User: The target is a DUF1905 domain-containing protein from Actinomycetes.

Target sequence: MPWSFVTELIEWRGPAPFVFAPMPEEMSAELKEAARGLMYWGQVPVTAIIGATEFDTAVWPRDGRFLVPIKAVVQRAERVDVGDAVSVRLDVREDQLRD

Starting nanobody, numbered sequentially: EVQLVESGGGVVQPGGSLRLSCAASGFSLRFLAMSWVRQAPGKGPEWVSYIDDDGDEIRYADSVKGRFTISRDNSKNTLYLQMNSLRPEDTALYYCAKPKGPDIRTEYDLSSQGTLVTVSS

Expert: All structures and outcomes here are computed predictions about the binding interface, not measurements.

User: With the starting nanobody as the reference, what does Tyr50→Asn do?

Expert: Predicted affinity decreases. Tyr50 rests against the target's Phe18, whereas the Asn variant cannot be placed reliably on the target. A small amide is probably a poor substitute for ring-to-ring packing.

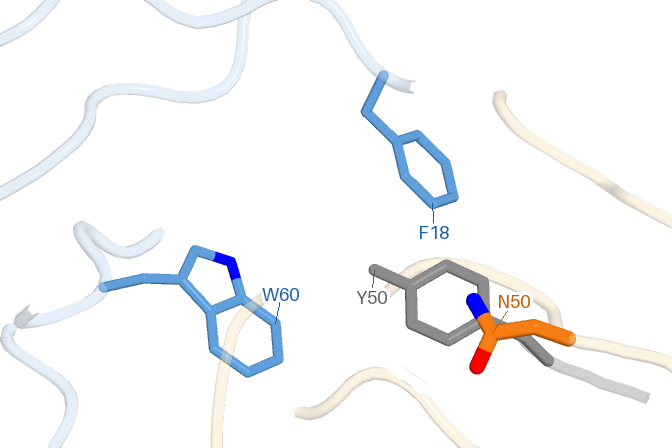
Tyr50→Asn, with the old side chain in gray, the new one in orange, and target Phe18 and Trp60 in blue. Throughout, dashed lines are the polar contacts of just the one model drawn; some don't hold up in repeat predictions, and the text doesn't count them.

User: What about Pro102→Val?

Expert: It scores below the reference. Pro102 nestles among the target's Trp12, Phe20 and Trp60. Valine may fit these rings poorly or alter the loop, but its variant has no dependable pose to confirm either.

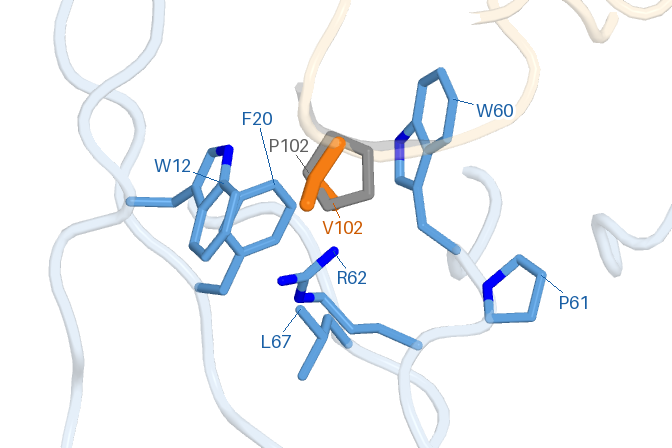
Pro102→Val beside target Trp12, Phe20 and Trp60.

User: And Phe31→His?

Expert: This is predicted to impair binding. Phe31 touches target Tyr40, Pro45, Arg93 and Asp95. With histidine the binder's placement is uncertain, so I can only infer that a smaller, more polar ring covers this patch less well.

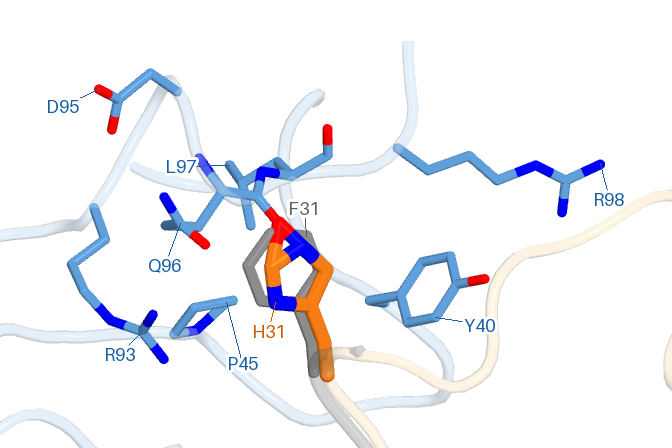
Phe31→His near target Tyr40, Pro45, Arg93 and Asp95.

User: How does Asp53→Lys fare?

Expert: It comes out behind in the prediction. Asp53 forms a salt bridge with target Lys71, and reversing the charge plausibly brings repulsion. No trustworthy pose emerges for the variant.

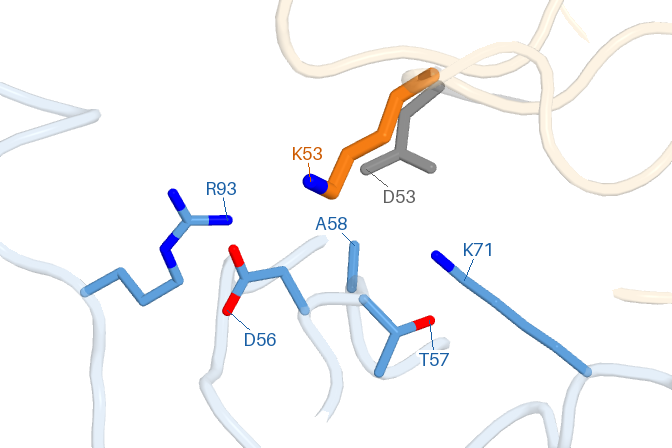
Asp53→Lys near target Asp56 and Lys71.

User: What about Asp53→Asn?

Expert: Predicted affinity increases greatly, and this variant becomes the reference. Asn53 trades the salt bridge for hydrogen bonds to target Lys71 and the backbone of target Asp56. Unlike aspartate, the neutral amide can both donate and accept, which may suit a spot between oppositely charged residues.

The binder's Arg30 also switches its salt bridge from target Asp95 to Asp56, and Phe31 leaves Asp95 for target Asp56 and Thr57. Binder Leu32 loses contact with target Trp41.

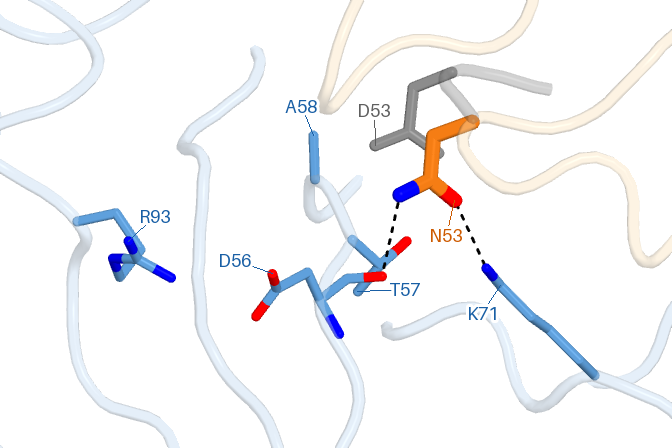
Asp53→Asn with target Asp56, Thr57 and Lys71.

User: On that background, what does Ile104→Pro do?

Expert: It scores below the reference. Ile104 lies against target Pro15 and Phe18, while proline only grazes Phe18, and binder Pro99 loses its contact with target Trp60. Proline probably lacks the reach to cover this hydrophobic surface.

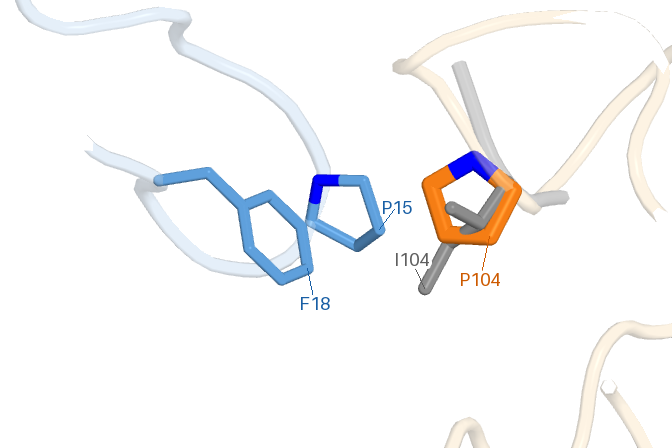
Ile104→Pro beside target Pro15 and Phe18.

User: How about Phe31→Asn?

Expert: Predicted affinity decreases sharply. In this reference, Phe31 contacts target Pro45, Asp56, Thr57, Arg93 and Gln96, with a backbone-to-backbone hydrogen bond to Ala58. Asparagine manages only the Pro45 contact and a hydrogen bond to Gln96's backbone.

Binder Phe27 also parts from target Trp41, and binder Arg30 loses its salt bridge, though it escapes the like charge of Arg93. Losing the broad ring seems to loosen the whole region.

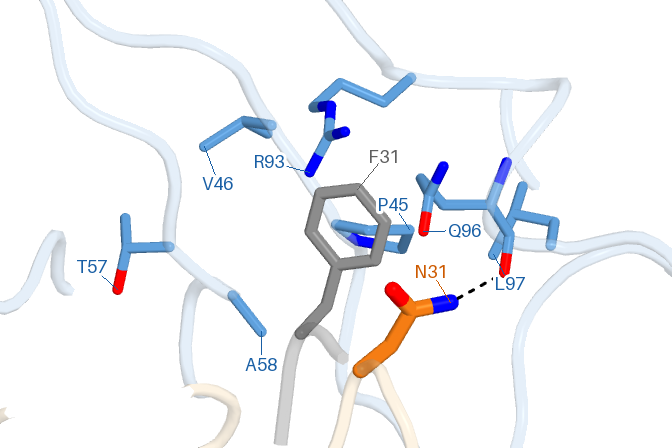
Phe31→Asn among target Pro45, Thr57, Ala58, Arg93 and Gln96.

User: And Asp109→Ala?

Expert: The variant comes out behind in the prediction. Both side chains touch target Trp41, so the contacts do not explain the difference.

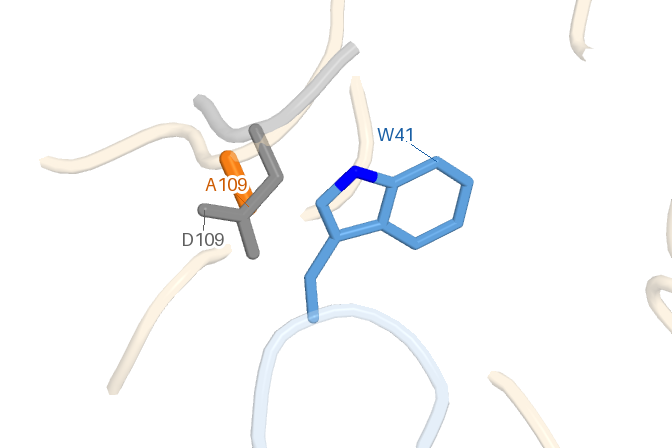
Asp109→Ala next to target Trp41.

User: What happens with Asp56→Gln in the binder?

Expert: Predicted affinity is about unchanged, so the reference stays. Binder Asp56 touches target Val73 and forms a salt bridge with Lys71, whereas glutamine simply leans on Lys71. The charge may be dispensable because binder Asp52 and Asp54 also pair with that lysine.

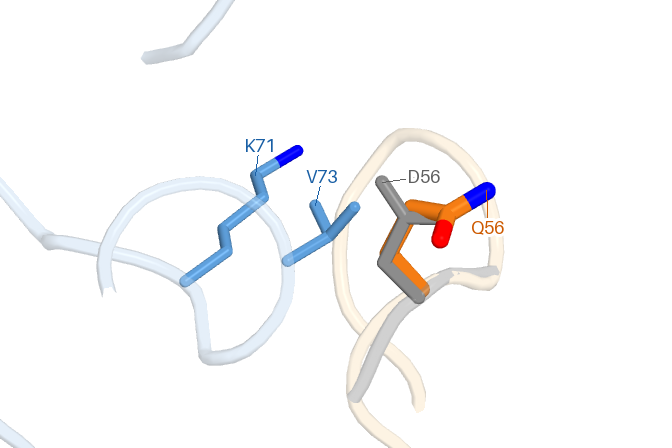
Binder Asp56→Gln beside target Lys71 and Val73.

User: What does Phe31→Ile do?

Expert: It scores far below the reference. Isoleucine contacts target Tyr40 and Pro45, but gives up target Asp56, Thr57, Arg93 and Gln96, along with the backbone bond to Ala58. Hydrophobicity alone appears insufficient here: the histidine, asparagine and isoleucine results all point to a large, flat, nonpolar ring.

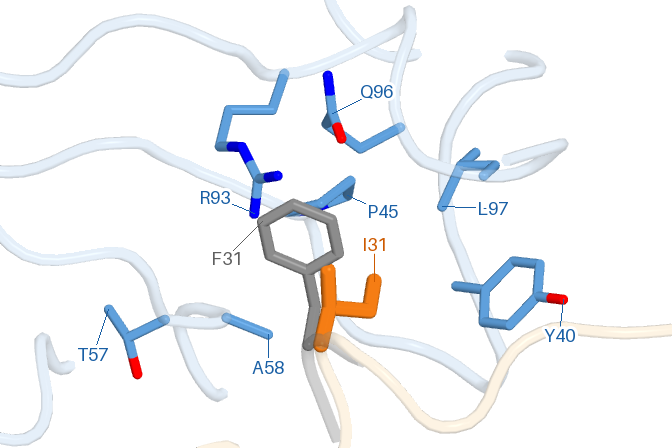
Phe31→Ile among target Tyr40, Pro45, Thr57 and Ala58.

User: And Asp52→Ser?

Expert: This is predicted to impair binding severely. Asp52 lies against target Lys71 in a salt bridge, while serine hardly reaches it. Binder Asp54 gains packing against Lys71 as binder Asp56 loses it, and binder Lys98 loses its hydrogen bond to target Gln43. The neighbouring acids apparently cannot stand in for this one.

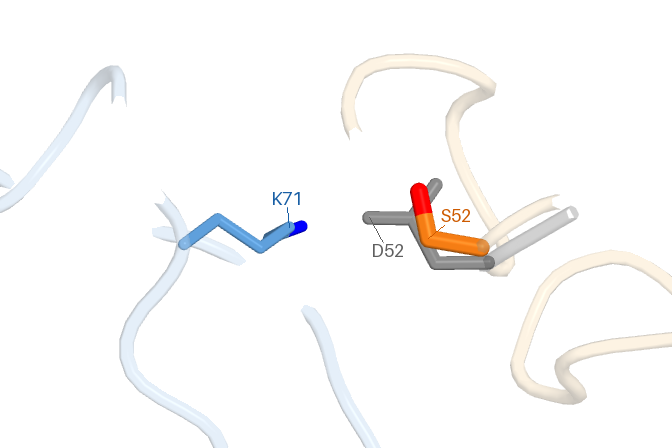
Asp52→Ser next to target Lys71.

User: How does Leu32→Tyr compare?

Expert: It is predicted to improve binding, and it joins Asn53 in the new reference. Leucine touches target Tyr40, whereas tyrosine fits against target Trp41, Gln43 and Ala58 and hydrogen-bonds to Trp41. A ring with a polar tip probably suits this partly aromatic, partly polar site.

Elsewhere, the backbones of binder Pro99 and Lys100 take over from Lys98 in hydrogen-bonding to Gln43, and binder Val2 meets Tyr40. Binder Asp56 and Leu110 lose their packing against target Lys71 and Trp41, respectively.

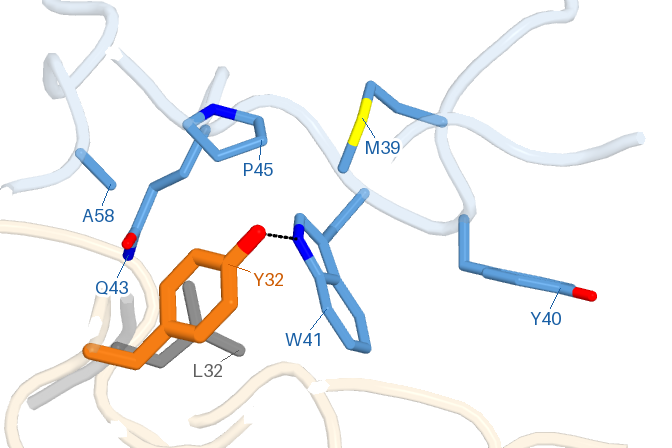
Leu32→Tyr among target Tyr40, Trp41, Gln43 and Ala58.

User: What about Ile104→Leu?

Expert: It scores level with the reference and is not kept. Leucine retains isoleucine's contacts with target Phe18 and Trp60 but misses Ala16. Other contacts shift both ways: binder Lys98 regains its bond to target Gln43, for example, while binder Pro99 loses its own. Unlike proline, leucine seems long enough to cover the aromatic patch.

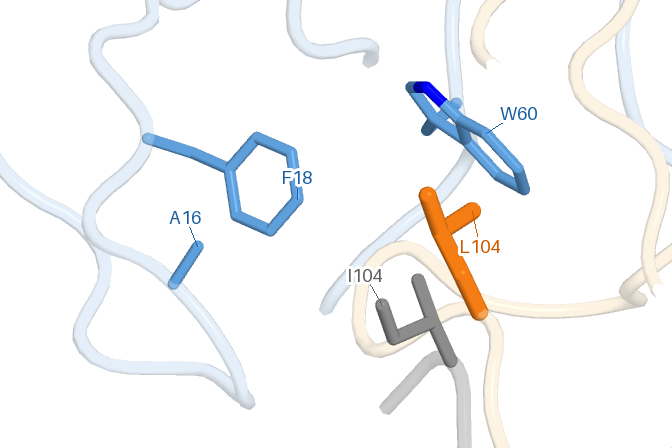
Ile104→Leu beside target Ala16, Phe18 and Trp60.

User: And Pro102→Leu?

Expert: Predicted affinity holds about steady, and proline stays. Leucine keeps the contacts with target Trp12, Phe20 and Trp60 and adds Arg62, but binder Asp103 loses its salt bridge to that arginine. These changes may cancel. Proline's ring thus seems inessential, and valine's shorter, branched shape may explain its result, although that replacement is on a different background.

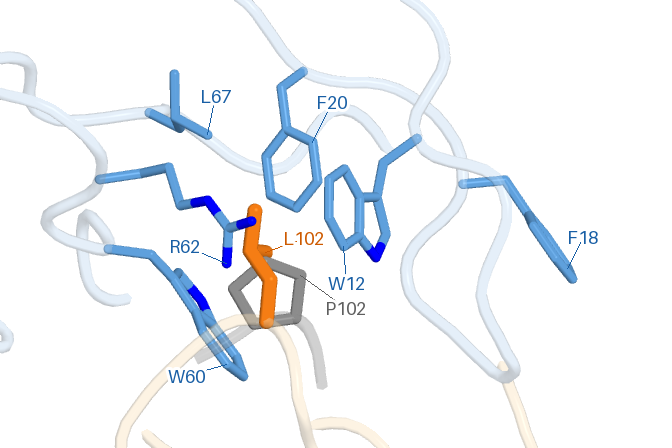
Pro102→Leu among target Trp12, Phe20, Trp60 and Arg62.

User: What does Arg30→Gln do?

Expert: The prediction is roughly a tie, so arginine remains. Arg30 forms a salt bridge with target Asp56 but also sits near the positive target Arg93. Glutamine only brushes Asp56, so an attraction and a repulsion probably disappear together.

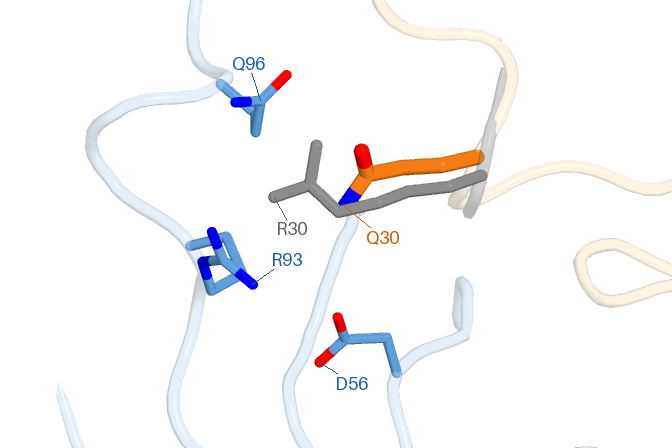
Arg30→Gln near target Asp56, Arg93 and Gln96.

User: How about Asp52→Lys?

Expert: It comes out far behind in the prediction. The salt bridge to target Lys71 is gone, and the new lysine instead touches target Phe18 and hydrogen-bonds to the backbone of Pro17. Binder Asn53 loses its bond to Lys71, as does binder Glu57 to the backbone of target Ala72. Together with the serine result, this suggests that position 52 needs its negative charge.

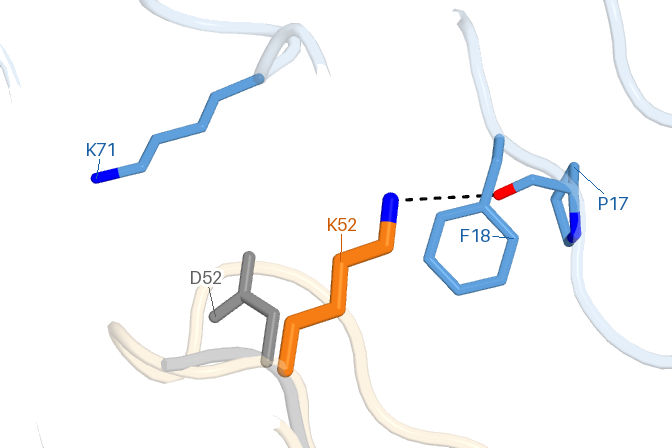
Asp52→Lys with target Pro17, Phe18 and Lys71.

User: Which design ranks highest overall?

Expert: Asp53→Asn + Leu32→Tyr, whose predicted affinity is far above that of the start and whose interface is modelled with confidence.

Its sequence: EVQLVESGGGVVQPGGSLRLSCAASGFSLRFYAMSWVRQAPGKGPEWVSYIDNDGDEIRYADSVKGRFTISRDNSKNTLYLQMNSLRPEDTALYYCAKPKGPDIRTEYDLSSQGTLVTVSS

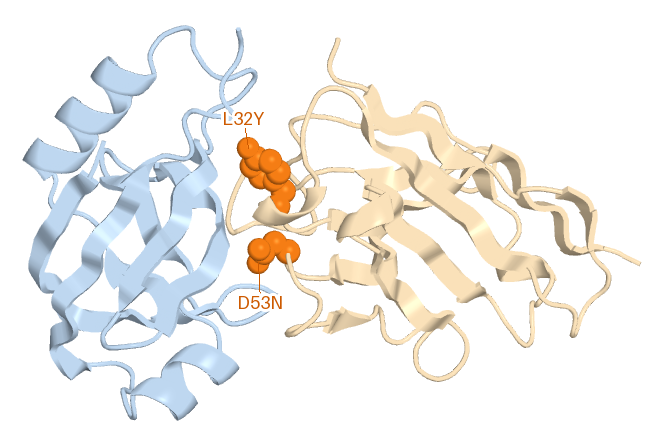
The whole complex, with the target in pale blue, the binder in pale orange, and Asp53→Asn + Leu32→Tyr as orange spheres.

User: What does this target want from a binder?

Expert: The predictions favor two adjacent aromatic residues on the binder: Phe31 spread across the target surface around Pro45, Thr57 and Arg93, and Tyr32 combining packing with a hydrogen bond to target Trp41. Around target Lys71, they favor an acid at binder position 52 and a neutral amide at 53.

The target's aromatic patch of Trp12, Phe18, Phe20 and Trp60 is best met by Tyr50, proline or leucine at 102, and isoleucine or leucine at 104. Binder Asp109 is preferred to alanine for unclear reasons, while binder positions 30 and 56 tolerate glutamine.

For predicted affinity, the choices to avoid are lysine at 52 or 53, serine at 52, smaller or more polar substitutes for Phe31, asparagine at 50, valine at 102 and proline at 104.